# Side-chain swaps in a minibinder against a CULT domain protein

The target is a CULT domain-containing protein from Pseudomonadota.

Target sequence: MPFDAQQKHAPKDLLKLGKEKLFCAACSHWITAKDWQISIKDGHEHTVFNPAGLVFHIGCFRDAPGCWATGQPSADFTWFPGYRWRLALCEGCGKQLGWLYTADRSIPAFYGLILNRLKDKA

Starting binder sequence: QLPNAANLSEEEKRELKAAFEETFRELFEKLSRGMSEEELQREYNEFLDKYRGTDAYAFLLEITAQKQ

Folding the sequences together gives this model.
């Protein structure tokens, strides 16, 4: 039996995406899905480092509903020219999972998420 | 007299930040082309260590703290 009406979208609004869901490794909050992976620049995955010398292995996603972004957009040391970053935090526990990248004009935003801070089981 | 970023003029800070950003970009390009993470850490630390004990180093520590 289909889950229609309003209730259909509550339990199945994910529509069994058929995609593997990705969760916060620390608190298991649902963050994003593999079906939302995108390529930016040269591909989906990037090895980057910040001015503090920390290396991150990130994946790019078109959306991450389990994150919220904080702070003012900054271009300082951006890994993606043309984009400004804000920290992206887990809505469940507040751990930083990556960055939200936004650009001016009609260029779509994306999330760069630290892959070892995600897991594929709740 | 201890190193202090406040001893630098705003122009000196801008020039130093620009030079630092250029070095950062160069290292990031090498990482993208296959430089190992160990080599990156070594070269980055060597770059920072060149300024140790100077007002410029105090400034570099400020701009490296809690960035992206």

All structures and outcomes here are computed predictions, not measurements.

## 1. Phe24 to Gln

The first candidate swaps Phe24, in the binder's first helix, to Gln. The ring lies against target Phe49, Asn50, Pro51, Phe77 and Trp79.

With this swap included, the binder is predicted to underperform the running best, which remains the starting design. No reliable bound arrangement emerges. A polar amide is probably a poor partner for this largely nonpolar patch.

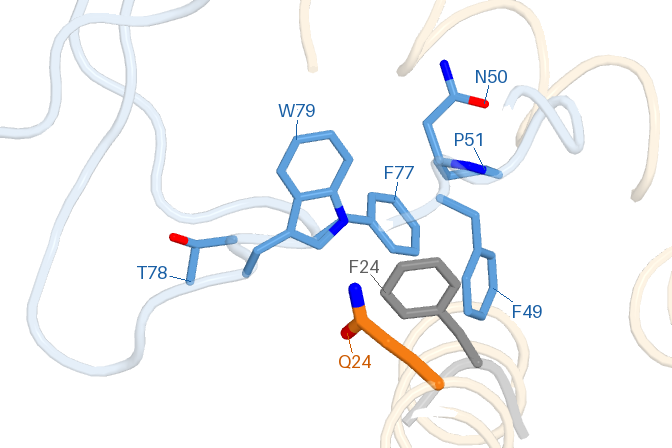
Binder Phe24 (gray) to Gln (orange), with target residues in blue, including Phe49, Pro51, Phe77 and Trp79. The close-ups each come from a single predicted structure, whose polar contacts are dashed; the text goes by what most predictions agree on, which may be fewer bonds.

## 2. Leu27 to Gly

Binder Leu27, a turn further along helix 1, rests on target Phe49 and here becomes Gly.

Against the running best, this variant loses on predicted affinity and is dropped. Its placement on the target is uncertain. Glycine removes the side chain that covered Phe49 and tends to loosen helices, and either effect could contribute.

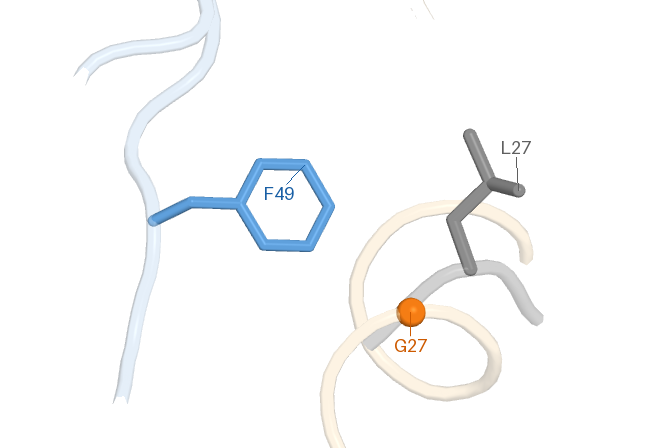
Binder Leu27 to Gly, beside target Phe49.

## 3. Phe20 to Leu

This candidate swaps binder Phe20, which touches target Phe77 from helix 1, to Leu.

Its predicted engagement with the target remains about steady, so the running best keeps Phe20. Leucine also reaches Phe77, which suggests that this contact needs nonpolar surface more than an aromatic ring.

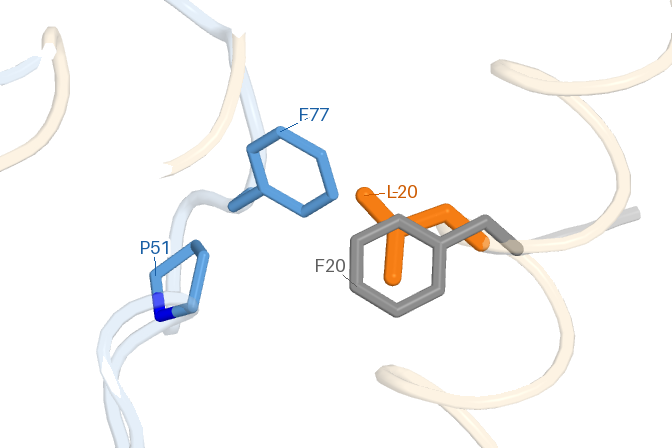
Binder Phe20 to Leu, with target Pro51 and Phe77.

## 4. Gln68 to Ser

The binder's last residue, Gln68, becomes Ser. The glutamine lies against target Trp79, Trp85 and Trp99 and hydrogen bonds to target Tyr101 and the backbone of Phe77. Its own backbone bonds to target Asn50.

As long as it carries Ser68, the binder is expected to trail the running best, so Gln68 stays. The complex cannot be modelled with confidence. Serine is presumably too short to span the same neighbors.

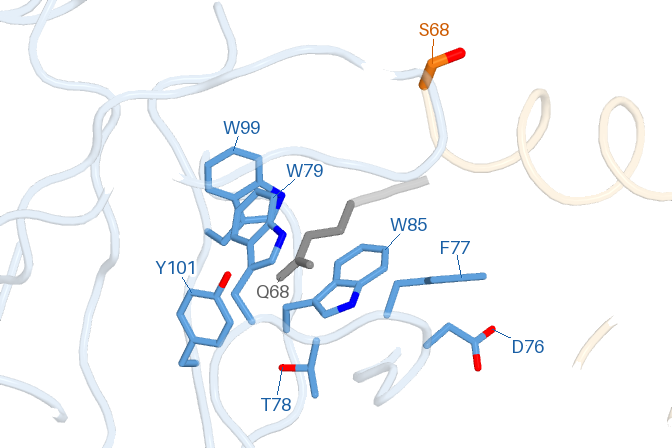
Binder Gln68 to Ser, overlaid on the earlier design's pose, near target Phe77, Trp79, Trp85, Trp99 and Tyr101.

## 5. Glu21 to Arg, Phe28 to Tyr and Tyr44 to Ile

Three binder swaps come together: Glu21 to Arg, Phe28 to Tyr and Tyr44 to Ile. In helix 1, Glu21 touches target Phe77 near the like-charged Asp76, and Phe28 meets target Val48 and Trp79. In helix 2, Tyr44 covers target Phe49, Pro51 and Gly53 and hydrogen bonds to the Pro51 backbone.

The variant loses to the running best on computed affinity, and none of its swaps is kept. Its contacts are unresolved. Losing the tyrosine's reach and hydroxyl may outweigh any relief of charge repulsion, but the effects cannot be separated.

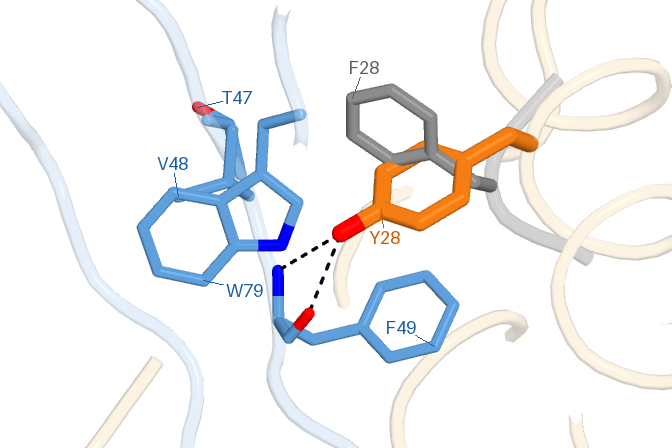
Binder Phe28 to Tyr, with target Thr47, Val48, Phe49 and Trp79.

## 6. Leu40 to Val

Binder Leu40, which leans on target Phe49 from helix 2, becomes Val.

Engagement with the target is predicted to fade, and Leu40 stays. No dependable pose is found. Valine is shorter and less comfortable in a helix, so it may fail to reach the target's ring.

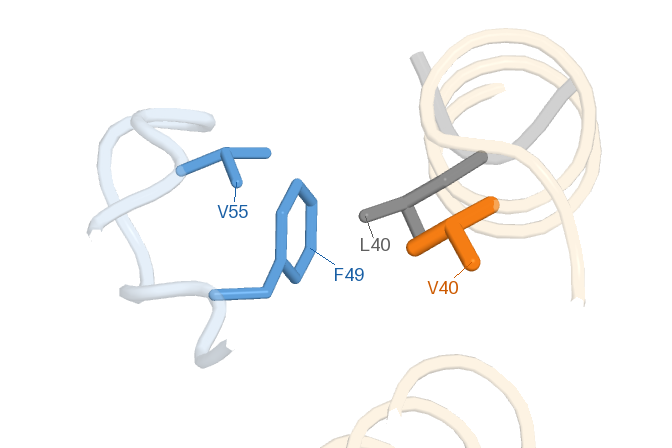
Binder Leu40 to Val, near target Phe49 and Val55.

## 7. Glu37 to Trp

In helix 2, binder Glu37 touches target Val55 and hydrogen bonds to target His57. The swap is to Trp.

With Trp37 in place, the binder is predicted to fall far short of the running best, and the swap is rejected. The binding geometry becomes uncertain. A plausible cause is that the bulky indole cannot fit against the target's strand.

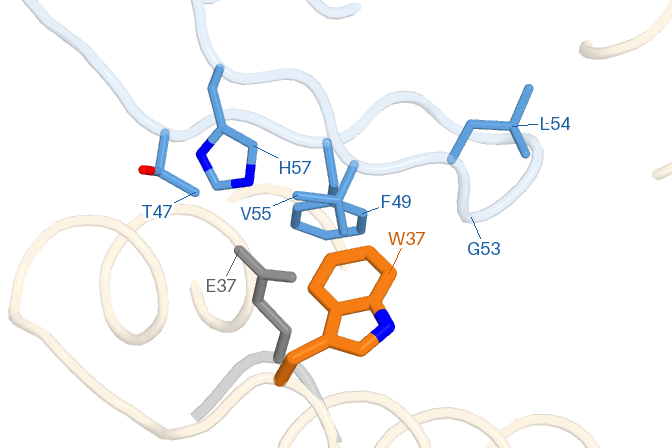
Binder Glu37 to Trp, overlaid on the earlier design's pose, near target Thr47, Phe49, Val55 and His57.

## 8. Leu31 to Tyr

Binder Leu31, in helix 1, sits on the target strand carrying Thr47 and Val48. Here it becomes Tyr.

Against the running best, the variant loses on modelled affinity, so Leu31 remains. There is no trustworthy structure to inspect, but a long, rigid phenol may crowd a spot that suits leucine.

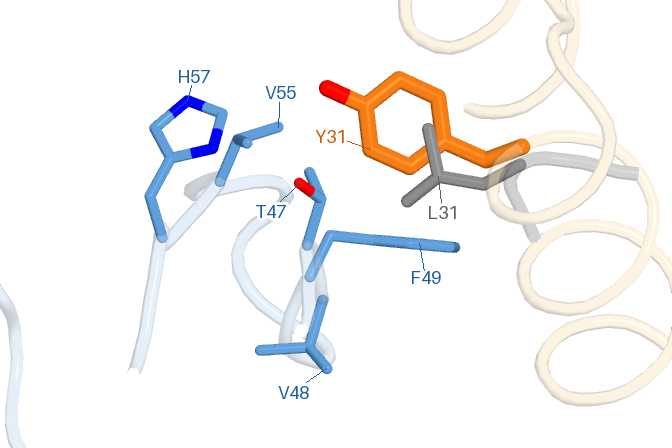
Binder Leu31 to Tyr, with target Thr47, Val48, Phe49, Val55 and His57.

## 9. Gln41 to Phe

Binder Gln41, in helix 2, hydrogen bonds to the backbone of target Gly53. This candidate swaps it to Phe.

Predicted engagement holds roughly level, and the running best is unchanged. The ring only grazes Gly53, while binder Leu31 picks up a contact with target Phe49. The hydrogen bond seems dispensable, or else the added packing offsets its loss.

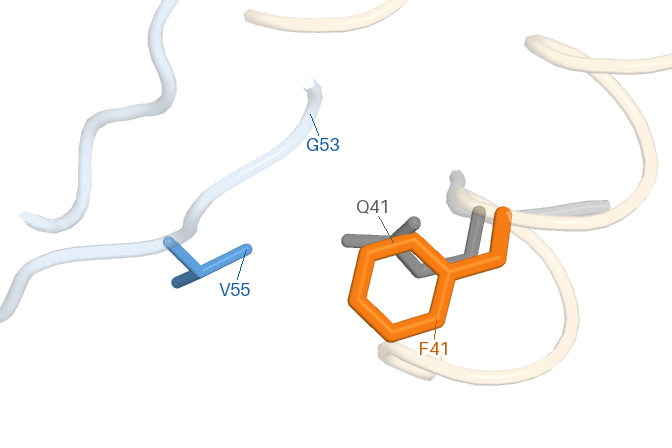
Binder Gln41 to Phe, beside target Gly53 and Val55.

## 10. Gln41 to Thr

The same binder Gln41, with its bond to the target Gly53 backbone, now becomes Thr.

As long as Thr41 is included, the binder is expected to underperform the running best, so Gln41 stays. Its pose is unreliable. The missing bond is an unlikely sole cause, since phenylalanine cannot form it either. Threonine branches next to the backbone and may unsettle the helix.

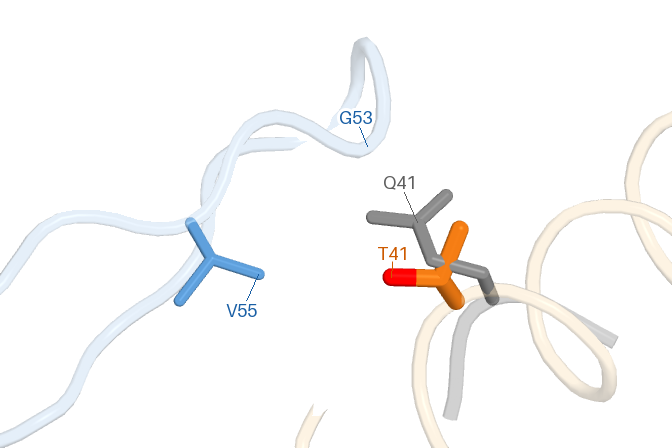
Binder Gln41 to Thr, beside target Gly53 and Val55.

## 11. Thr23 to Phe

Binder Thr23, in helix 1, makes no lasting contact with the target. It is swapped to Phe.

This variant wins on predicted affinity and becomes the running best. Phe23 makes no lasting contact either, but binder Tyr44 trades its packing on target Phe49 for target Ala52. The contacts do not explain the gain, though an adjustment within the binder is possible.

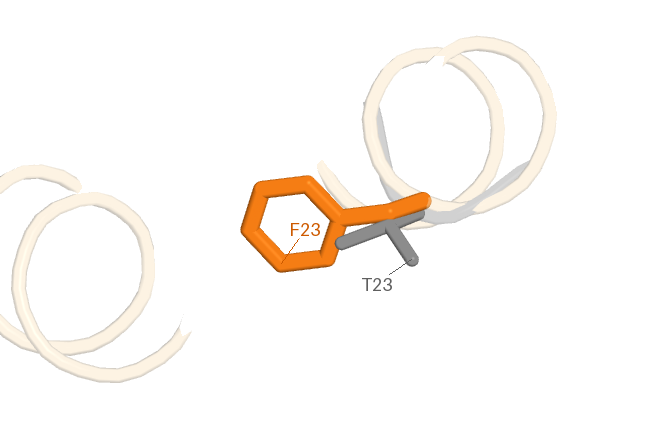
Binder Thr23 to Phe, with no target residue close enough to draw.

## 12. Lys67 to Phe

In the running best, binder Lys67 of helix 3 lies against target Pro51 and Phe77 and forms a salt bridge with target Asp76. It becomes Phe.

Engagement is predicted to intensify greatly, and Phe67 is carried forward. The salt bridge goes, but the residue keeps Pro51 and Phe77, adds packing on target Asn50 and Trp85, and bonds to Asn50 through its backbone. Seating a ring among these largely nonpolar neighbors is probably worth more than the charge pair.

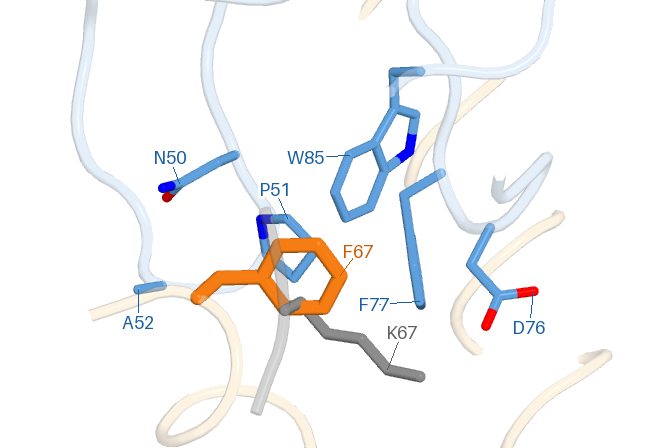
Binder Lys67 to Phe, among target Asn50, Pro51, Asp76, Phe77 and Trp85.

## 13. Phe24 to Val, Leu27 to Trp and Phe28 to Val

The binder's first helix takes three swaps: Phe24 to Val, Leu27 to Trp and Phe28 to Val. Phe24 fills the target patch around Phe49, Pro51 and Phe77, Leu27 touches target Phe49, and Phe28 meets target Val48 and Trp79.

With this combination, the binder is predicted to lag far behind the running best, which stands. No convincing complex forms in the model. The valines may leave gaps while tryptophan crowds Phe49, though no single swap can be blamed.

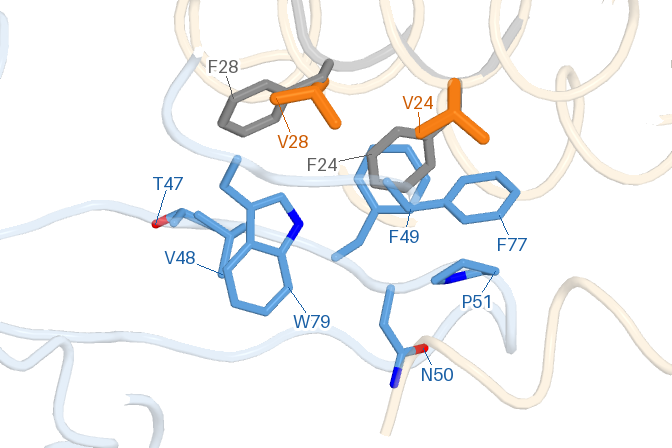
Binder Phe24 to Val and Phe28 to Val, overlaid on the earlier design's pose, near target Val48, Phe49, Pro51, Phe77 and Trp79.

## 14. Leu27 to Tyr

Binder Leu27, still resting on target Phe49, is now swapped alone to Tyr.

Against the running best, the variant loses heavily on computed affinity and is discarded. Its placement is in doubt. Since glycine also loses here, the position appears to call for a medium-sized nonpolar side chain.

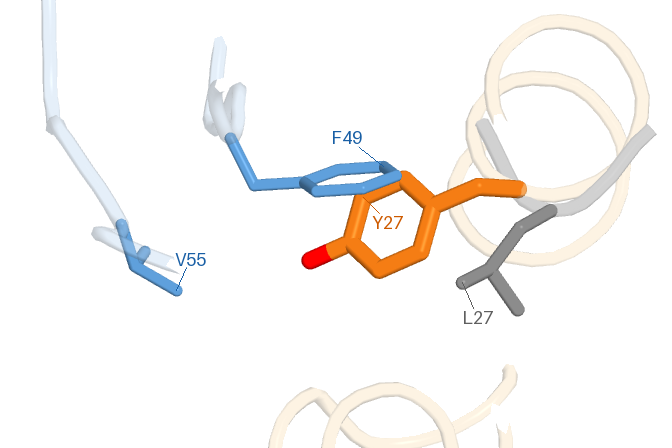
Binder Leu27 to Tyr, overlaid on the earlier design's pose, with target Phe49 and Val55.

## 15. Ile63 to Val

Binder Ile63, which touches target Phe77 from helix 3, becomes Val.

Modelled engagement fades, so Ile63 is retained. Valine still touches Phe77, and the contacts alone do not account for the loss. Being one carbon smaller, it may fit less snugly against the target or within the binder.

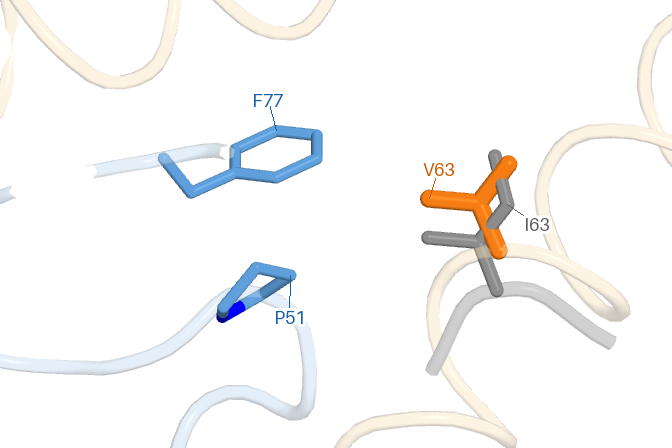
Binder Ile63 to Val, near target Pro51 and Phe77.

## 16. Phe20 to Lys, Leu31 to Asn and Glu37 to Thr

This candidate swaps binder Phe20 to Lys, Leu31 to Asn and Glu37 to Thr. Phe20 now touches target Pro51 and Phe77, Leu31 covers target Thr47 and Val48, and Glu37 hydrogen bonds to target His57.

As long as all three are included, the binder is expected to do far worse than the running best, and they are dropped. The new contacts cannot be assigned. Replacing two nonpolar contacts with charged or polar groups is a likely cost, although each swap's share is unknown.

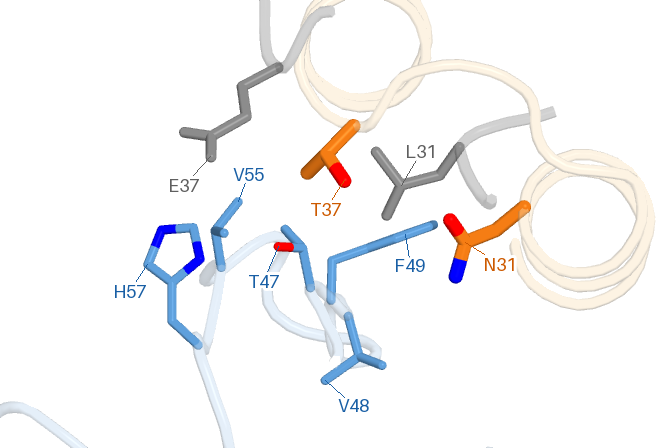
Binder Glu37 to Thr and Leu31 to Asn, with target Thr47, Val48, Phe49, Val55 and His57.

## 17. Phe28 to Asn

Binder Phe28, lying against target Val48 and Trp79, becomes Asn.

The variant wins on predicted affinity and takes over as the running best. Asn28 touches target Phe49 and hydrogen bonds to its backbone. Binder Tyr44 regains its contact with Phe49, while binder Phe67 stops packing against target Asn50. The small amide probably helps by satisfying an available backbone group on the target's strand, which phenylalanine cannot do.

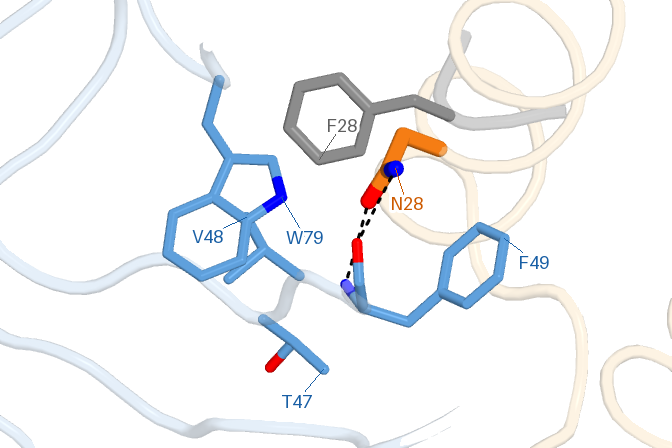
Binder Phe28 to Asn, with target Thr47, Val48, Phe49 and Trp79.

## 18. Glu21 to Ile, Phe24 to Ile and Glu37 to Leu

The binder swaps are Glu21 to Ile, Phe24 to Ile and Glu37 to Leu. Glu21 touches target Phe77 and bonds to its backbone, close to the negative Asp76. Phe24 contacts target Phe49, Asn50, Pro51, Phe77 and Trp79, and Glu37 rests on target Val55.

Engagement is predicted to intensify, and all three swaps are kept. Ile21 retains the Phe77 packing, Ile24 covers Phe49, Pro51 and Phe77, and Leu37 stays on Val55. The hydrogen bond from position 21 goes, as does that of binder Gln41 to target Gly53. Less repulsion near Asp76 and a nonpolar partner for Val55 may both help, but no swap is tested alone, and Ile24 may merely be tolerated.

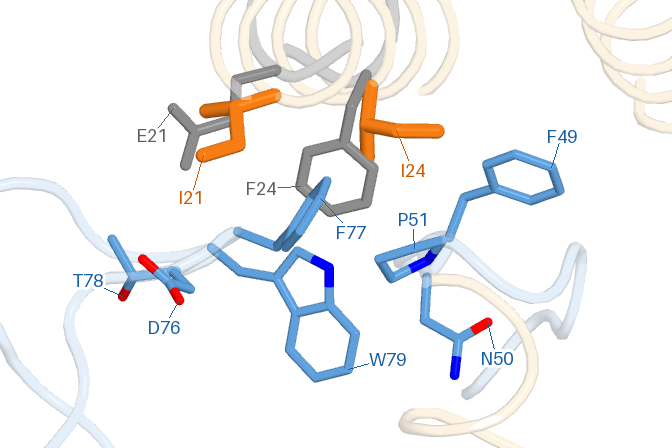
Binder Phe24 to Ile and Glu21 to Ile, near target Phe49, Pro51, Asp76, Phe77 and Trp79.

## The resulting design

The best design overall is candidate 18, predicted to bind far better than the start. It carries Glu21 to Ile, Thr23 to Phe, Phe24 to Ile, Phe28 to Asn, Glu37 to Leu and Lys67 to Phe.

Final binder sequence: QLPNAANLSEEEKRELKAAFIEFIRELNEKLSRGMSLEELQREYNEFLDKYRGTDAYAFLLEITAQFQ

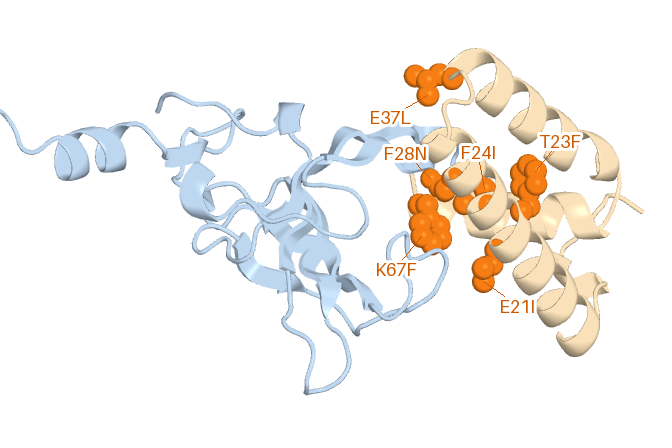
The final complex, with the target pale blue, the binder pale orange and the side chains that differ from the start as orange spheres.

## What this target wants from a binder

The predictions favor nonpolar cover over target Phe49, Pro51 and Phe77. Around Phe49 and its strand, leucine is preferred at binder positions 27, 31 and 40. Around Pro51 and Phe77, the binder does well with Phe or Leu at 20, Phe or Ile at 24, Ile at 63 and especially Phe at 67. Ile21, Ile24 and Leu37 are supported only as a group, and Phe23 helps without a steady target contact.

The favored polar groups have specific partners. Binder Asn28 bonds to the backbone of target Phe49, binder Tyr44 bonds to the backbones of target Pro51 and Gly53, and binder Lys17 pairs with target Asp76.

The predictions disfavor shrinking binder positions 27, 40 or 63, placing large aromatics at 27, 31 or 37, and using Gln at 24 or Thr at 41. Ser at 68 is also costly in the starting design, although Gln68 is no longer among the final design's contacts.